Student: The target is a ChrR-like cupin domain-containing protein from Actinomycetes, with this sequence: MTETLGPPVGHVHSAALPWVTAGPVGLQVLRVSPDTWVVRNRFQAGFRLPKHKHTGGVHAYTFSGRWQYAEYGIDYVAGTFIYEPPGSIHTLTVQEDSDILFTIQGAFIEFDEQENISGIVDGESTLNAYYALCDASGIPRPEGILR

The starting minibinder is: MRTEEERRERERIDRALRIILERLEDPEAREAVRLLIEGGVLSELNIREVFRALDLEEYWEFVRKIIDAV

Computed backbone of the complex, before any changes:
Amino acid sequence: MTETLGPPVGHVHSAALPWVTAGPVGLQVLRVSPDTWVVRNRFQAGFRLPKHKHTGGVHAYTFSGRWQYAEYGIDYVAGTFIYEPPGSIHTLTVQEDSDILFTIQGAFIEFDEQENISGIVDGESTLNAYYALCDASGIPRPEGILR
Amino acid sequence: MRTEEERRERERIDRALRIILERLEDPEAREAVRLLIEGGVLSELNIREVFRALDLEEYWEFVRKIIDAV
Repeated sequence: MTETLGPPVGHVHSAALPWVTAGPVGLQVLRVSPDTWVVRNRFQAGFRLPKHKHTGGVHAYTFSGRWQYAEYGIDYVAGTFIYEPPGSIHTLTVQEDSDILFTIQGAFIEFDEQENISGIVDGESTLNAYYALCDASGIPRPEGILR
Repeated sequence: MRTEEERRERERIDRALRIILERLEDPEAREAVRLLIEGGVLSELNIREVFRALDLEEYWEFVRKIIDAV
């Protein structure tokens, strides 16, 4: 009867996870598995994430604020759900302080103004940055991040 | 997988990527590997996906063989 309920359902309340900041970017990491990472971001108005390409799919849900993928010119506000297919390319711009949940598969590749690759980010690298920011802020690394 | 086991696996992949960087001659593939190391992207699955996204798939068999060997 080892398969009665299958693998256990995990959970974490986001209030139990510390927020860390790097300039205009607030970050909370909810889950990191080998192929998927789930983060919540609080972006200050004026923040820009330069042009980047996703290797996998992204699902995003906006809790509050106003932001855009600049190439589309559409305001994303509270209640907006976005699906970004694998291979999507865009620039993130923030018009009002925004609170967004991202479920990201794979990695993203950043480009500089000359369109050369300038950085690569995935779930594990994000978790390491999150932990480093916890350490720098004197905040204990949380135990409840899902895997 | 335990935290210590994860750390050892990450260290193994990092070592493999540094060997790969020494042996790759193609400038674009070398830059991708350099940025994977710099960014701490050490998941074999994600490394493969990055090579695919950059149209560097022709180098994947070489990369995989070294990752497997380390």

Tutor: All structures and binding outcomes here are computed predictions, not measurements.

Student: What does Leu35Phe do in the binder's second helix?

Tutor: Predicted binding is improved. Leucine lies against the target's Ile117, Ser118 and Ile120, and phenylalanine also reaches Gly119 on that strand. Elsewhere, binder Val50 gains contact with target Ile109, and binder Leu54 with target Phe111. The ring probably helps this largely nonpolar patch fit together, and the mutant becomes the best design so far.

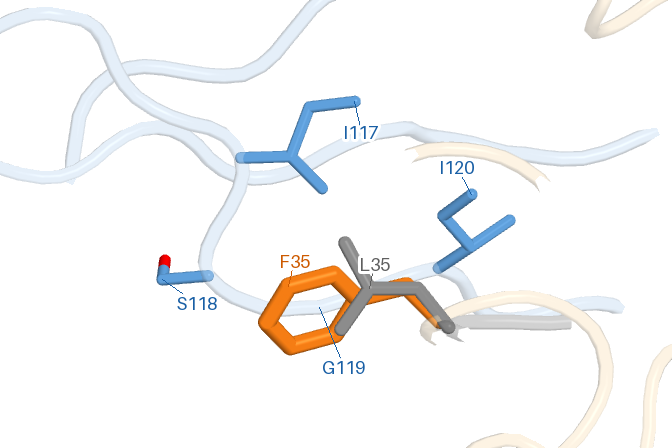
Leu35Phe beside target Ile117 to Ile120, with the old side chain gray, the new one orange and target residues blue. Each close-up shows one of several predicted models, with close polar atoms joined by dashes; the discussion ignores those that don't recur across predictions.

Student: Building on that, what about Leu54Met in the third helix?

Tutor: It brings a large predicted loss. Leucine nestles against the target's Ile109, Phe111 and Ile117. Methionine is also nonpolar, but slimmer and more flexible, so it may fill that space poorly. The mutant cannot be placed reliably, leaving its contacts unknown.

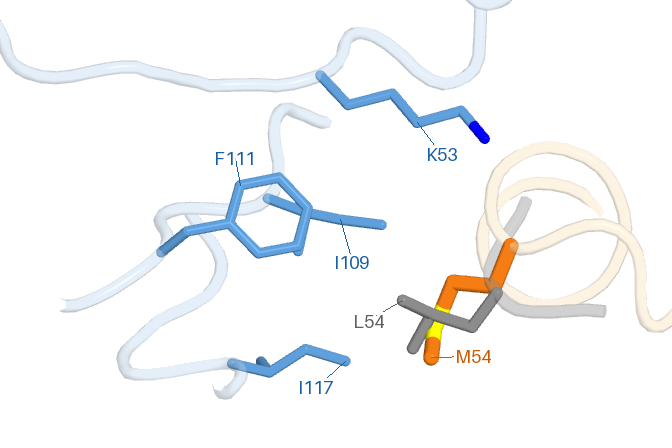
Leu54Met among target Lys53, Ile109, Phe111 and Ile117.

Student: And Arg10Gln, Leu36Phe, Val41Glu and Asn46Ser together?

Tutor: Predicted binding is greatly reduced, with no dependable structure for the complex. Beforehand, binder Arg10 meets target Glu124, binder Leu36 and Val41 both touch target Ile120, and binder Asn46 hydrogen-bonds to target Asp122. Glutamate at 41 could repel that aspartate, and serine might not reach it, but no single substitution can be blamed.

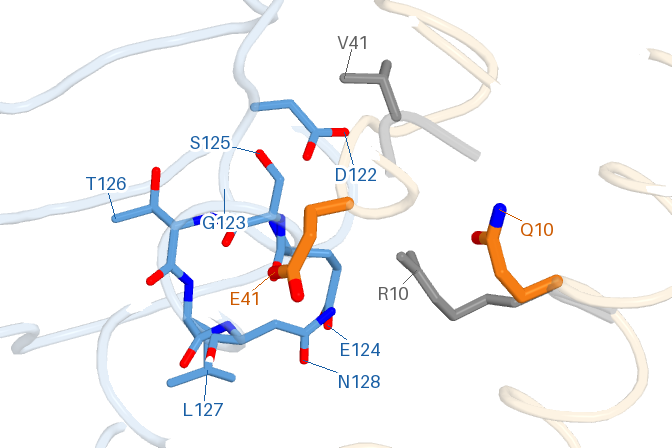
Val41Glu and Arg10Gln, overlaid on the earlier pose, near target Asp122 to Asn128.

Student: How does a mutant with Glu6Asp, Leu36Met, Glu49Phe and Leu54Gly fare?

Tutor: It is predicted to bind far more weakly. The original residues provide, in order, a salt bridge to target Arg147 and packing against target Ile120, Thr55 and the patch around Ile109. Their replacements cannot be located with confidence. Glycine removes a nonpolar side chain and tends to destabilize helices, making it one plausible cause.

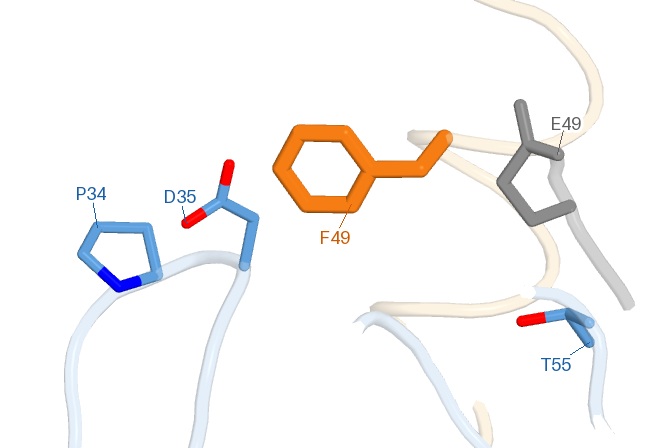
Glu49Phe, overlaid on the earlier pose, near target Pro34, Asp35 and Thr55.

Student: What happens with Phe35Thr alone?

Tutor: This is predicted to impair binding severely. Threonine still touches the target's Ile117, Gly119 and Ile120 but loses Ser118. It is short and branches next to the backbone, so it probably covers the strand less fully and suits the binder's helix less well.

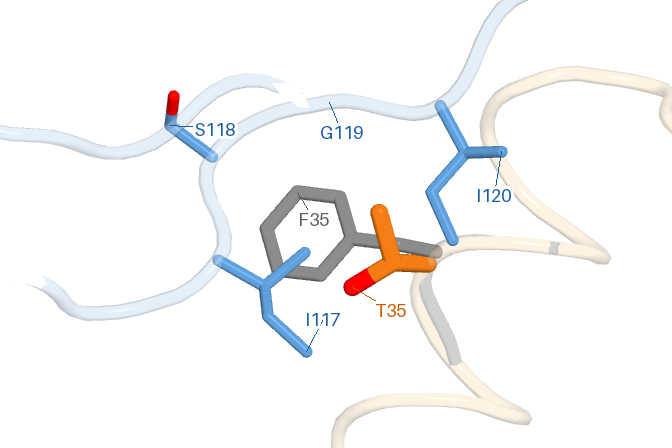
Phe35Thr against target Ile117, Ser118, Gly119 and Ile120.

Student: What about Phe35Glu, paired with Arg10Gln?

Tutor: Predicted binding is essentially unchanged. Glutamate keeps contact with the target's Ile117, Ser118 and Ile120, while binder Gln10 only grazes target Glu124. Glutamate's two methylene groups may supply packing that threonine cannot, so a ring seems dispensable here, at least in this pairing. The best design so far keeps Phe35 and Arg10.

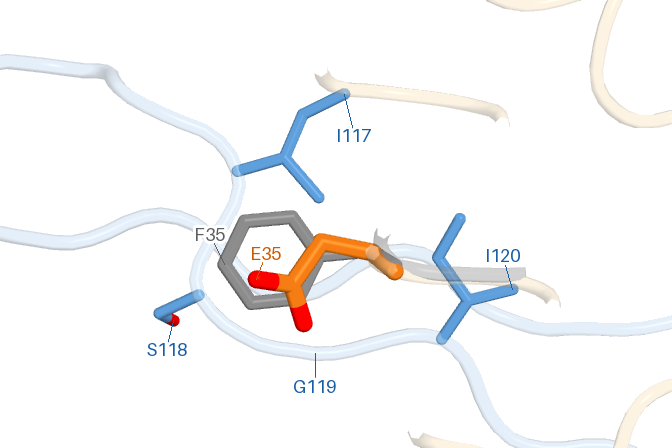
Phe35Glu alongside target Ile117 to Ile120.

Student: And Val41Lys, in the loop between the binder's second and third helices?

Tutor: Predicted binding falls sharply. Valine rests on the target's Ile120, Val121 and Asp122, whereas the lysine mutant has no trustworthy placement. Although lysine could in principle pair with the aspartate, the site appears to prefer a compact nonpolar group.

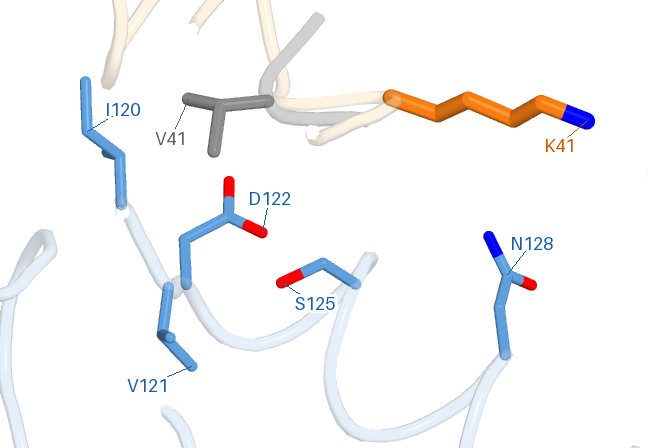
Val41Lys near target Ile120, Val121, Asp122, Ser125 and Asn128.

Student: What do Ala53Phe and Leu54Ile do in the third helix?

Tutor: They give a large predicted loss. Binder Ala53 sits close against target Lys53 and Thr55, its backbone hydrogen-bonded to the lysine. A ring might crowd that approach, while isoleucine changes the shape offered to target Ile109, Phe111 and Ile117. Either could matter, and the new arrangement is too uncertain to tell.

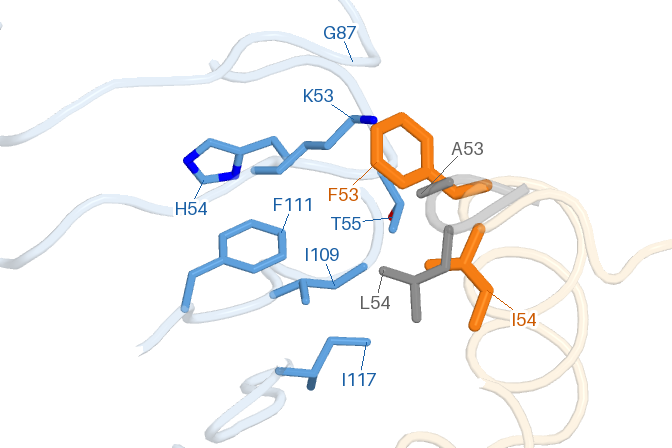
Ala53Phe and Leu54Ile with target Lys53, Thr55, Ile109, Phe111 and Ile117.

Student: How about Arg10Lys in the first helix with Glu31Gln in the second?

Tutor: This mutant is predicted to bind more tightly and becomes the best design so far. Lysine touches target Glu124 as arginine does, and binder residue 31 only brushes target Ile117 in either form. The contacts do not explain the gain, and both substitutions carry forward.

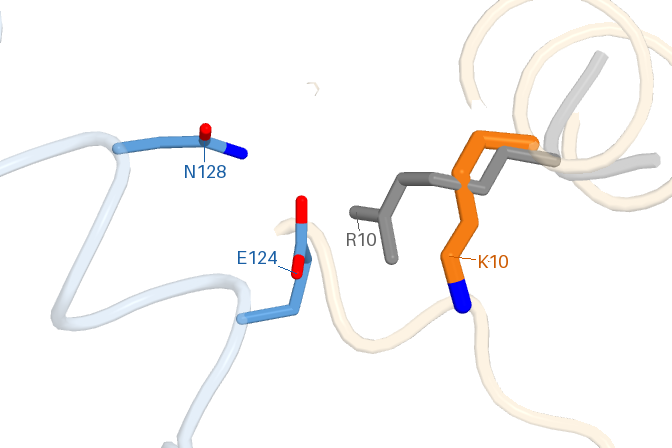
Arg10Lys beside target Glu124 and Asn128.

Student: What is the effect of Val41Asn on that design?

Tutor: Predicted binding is much reduced. Asparagine leaves valine's place on the target's Ile120, Val121 and Asp122 and meets Asn128 instead. Binder Lys10 loses target Glu124, although binder Ser43 gains a hydrogen bond to the backbone of target Pro34. Losing the loop's nonpolar anchor seems to cost more than that bond returns.

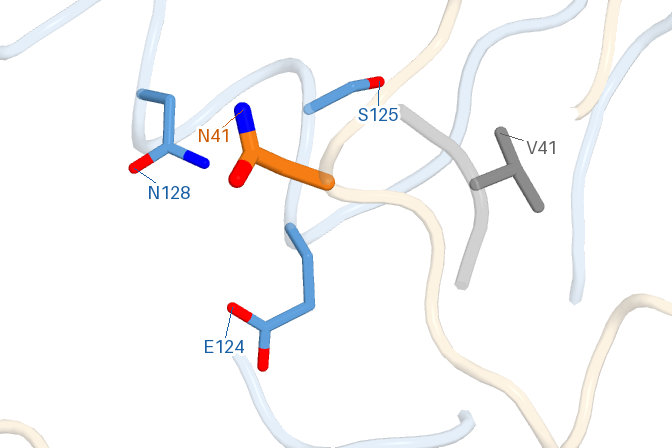
Val41Asn near target Glu124, Ser125 and Asn128, with the old binder overlaid on the new pose.

Student: And Leu36Val with Ala53Leu?

Tutor: The pair is predicted to impair binding greatly, and no reliable complex emerges. Valine shortens the side chain that reaches target Ile120, while leucine adds bulk where alanine approaches target Lys53 and Thr55. A gap at one site or crowding at the other could be responsible.

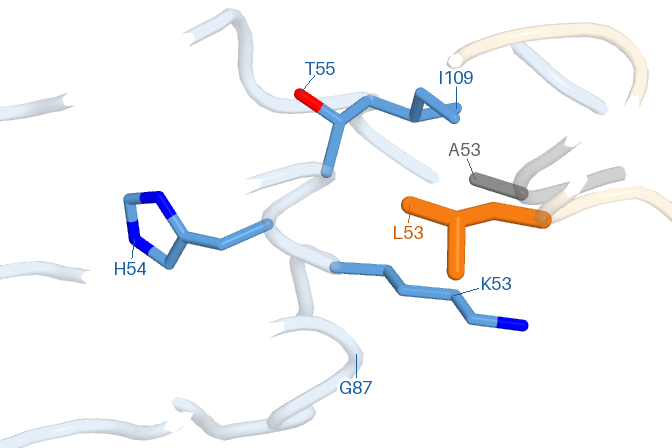
Ala53Leu near target Lys53, His54, Thr55, Gly87 and Ile109.

Student: What comes of combining Arg2Trp, Gln31Tyr, Ala32Val and Val41Asn?

Tutor: A large predicted loss, despite several new contacts. Tryptophan removes a positive charge near target Arg147, lies against the target's Glu124, Leu127 and Arg147, and hydrogen-bonds to its Asn128. Tyrosine bonds to the backbone of target Ile117, and asparagine to target Ile120, Asp122 and Ser125. Binder residue 32 stays peripheral.

However, binder Asn46 loses its bond to target Asp122, and binder Leu45 and Val50 lose target Asp35 and Ile109, respectively. New hydrogen bonds must compete with water, and may not compensate for a loosened third helix.

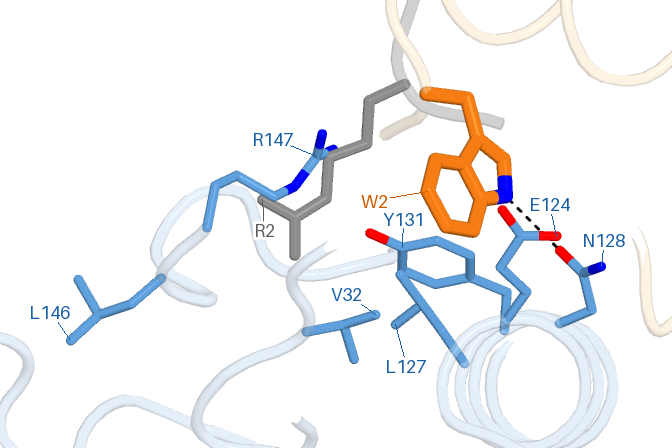
Arg2Trp among target Glu124, Leu127, Asn128, Tyr131 and Arg147.

Student: What does Leu36Phe do by itself?

Tutor: The mutant is predicted to bind much more weakly. Either side chain reaches from the second helix to target Ile120, but with phenylalanine, binder Lys10 loses target Glu124. The larger ring may shift how the binder sits, though the contacts only partly explain so large an effect.

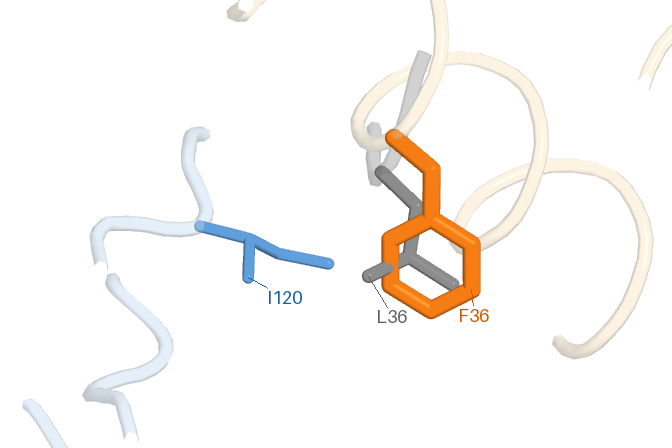
Leu36Phe next to target Ile120.

Student: And Leu45Val in the third helix?

Tutor: Predicted binding stays about the same. Both residues touch target Asp35, and binder Ser43 gains a hydrogen bond to the backbone of target Pro34. Leucine's extra reach apparently adds little against this polar loop. The best design so far retains Leu45.

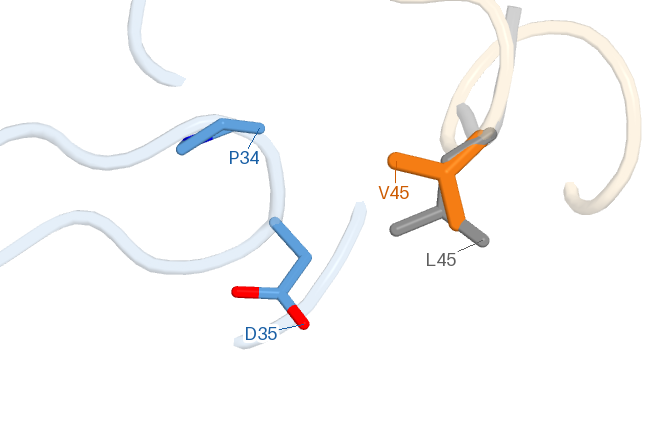
Leu45Val beside target Pro34 and Asp35.

Student: What about Arg2Leu, Val41Glu, Glu49Lys and Val50Phe?

Tutor: Together they reduce predicted binding greatly, leaving the binder's position unresolved. Leucine removes a like charge near target Arg147, but glutamate introduces one near target Asp122. Lysine reverses the charge beside target Thr55, and phenylalanine may overfill valine's place against target Ile109 and Ile120. These effects cannot be separated.

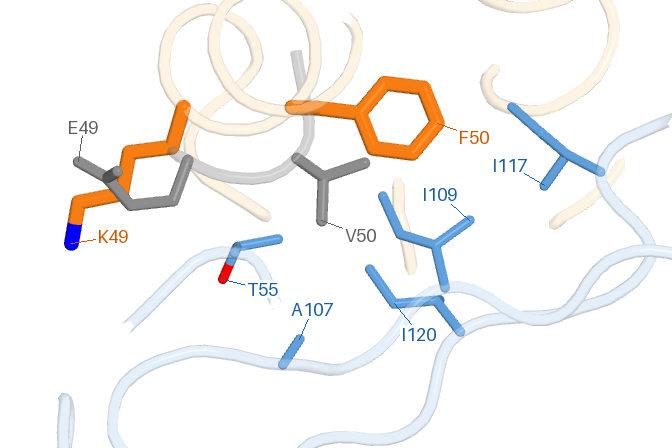
Val50Phe and Glu49Lys near target Thr55, Ile109, Ile117 and Ile120.

Student: How do Glu6Arg, Lys10Arg, Ala32Val and Phe35Leu fare together?

Tutor: They bring a predicted gain, and all four enter the best design so far. Binder residue 6 trades its salt bridge with target Arg147 for one with target Glu124, which binder Arg10 also pairs with. Leucine spans target Ile117 through Ile120 just as phenylalanine does, and valine at 32 makes only glancing contact.

Binder Gln31 gains a hydrogen bond to the backbone of target Ile117, while binder Leu54 loses target Phe111. The two arginines around one glutamate are a plausible source of the gain, but no mutant isolates them.

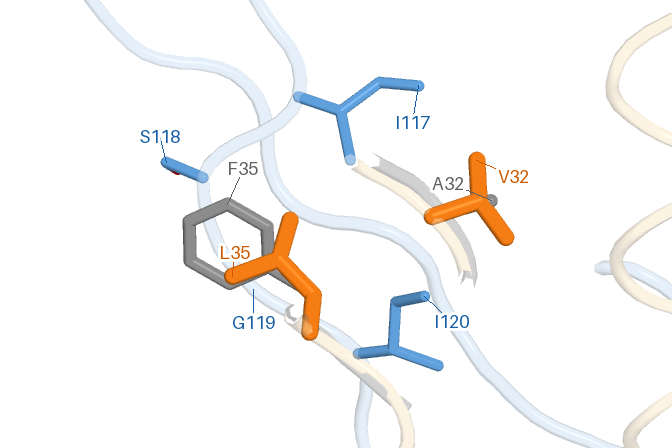
Phe35Leu and Ala32Val along target Ile117 to Ile120.

Student: What does Met1Phe do?

Tutor: It leaves predicted binding about level. Neither side chain at the binder's amino terminus holds a lasting contact with the target, so the ring presumably has nothing to grip. Met1 stays.

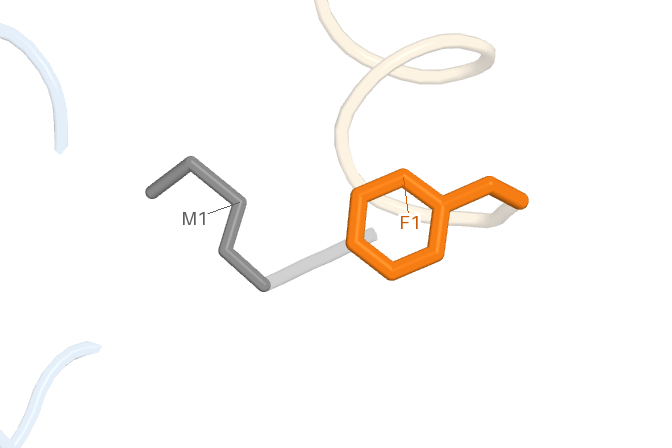
Met1Phe, with the old binder overlaid on the new pose and no target residue close enough to draw.

Student: Which design ranks best overall?

Tutor: The one differing from the start by Glu6Arg, Glu31Gln and Ala32Val, with Arg10 and Leu35 back as they began. It is predicted to bind far more tightly than the starting design, and its interface is modelled with confidence.

Its sequence is: MRTEERRRERERIDRALRIILERLEDPEARQVVRLLIEGGVLSELNIREVFRALDLEEYWEFVRKIIDAV

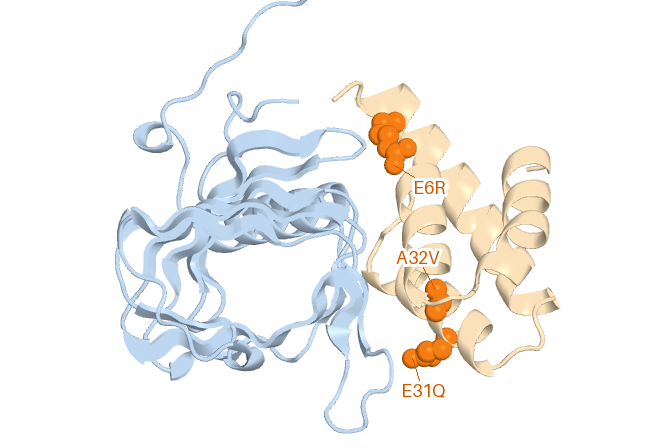
The final complex, with the target pale blue, the binder pale orange and side chains that differ from the start as orange spheres.

Student: So what does this target want from a binder?

Tutor: The predictions favor closely fitted nonpolar side chains over the target's Ile109, Ile117 and Ile120, supplied by binder Leu35, Leu36, Val41, Val50 and Leu54. Single substitutions argue for valine over lysine or asparagine at 41, leucine over phenylalanine at 36, and leucine over methionine at 54. Position 35 accommodates phenylalanine, leucine and, in one pairing, glutamate, but fares poorly with threonine.

Around that core, they favor a binder with arginines at 6 and 10 facing target Glu124, and hydrogen bonds from Gln31, Asn46 and the Ala53 backbone to target Ile117, Asp122 and Lys53, respectively, though none of these is tested alone. Binder positions 1 and 45 look more tolerant. Bulk at 50 or 53 appears only in combinations with large predicted losses, so it is best avoided, as is adding contacts at the edge at the expense of the central packing.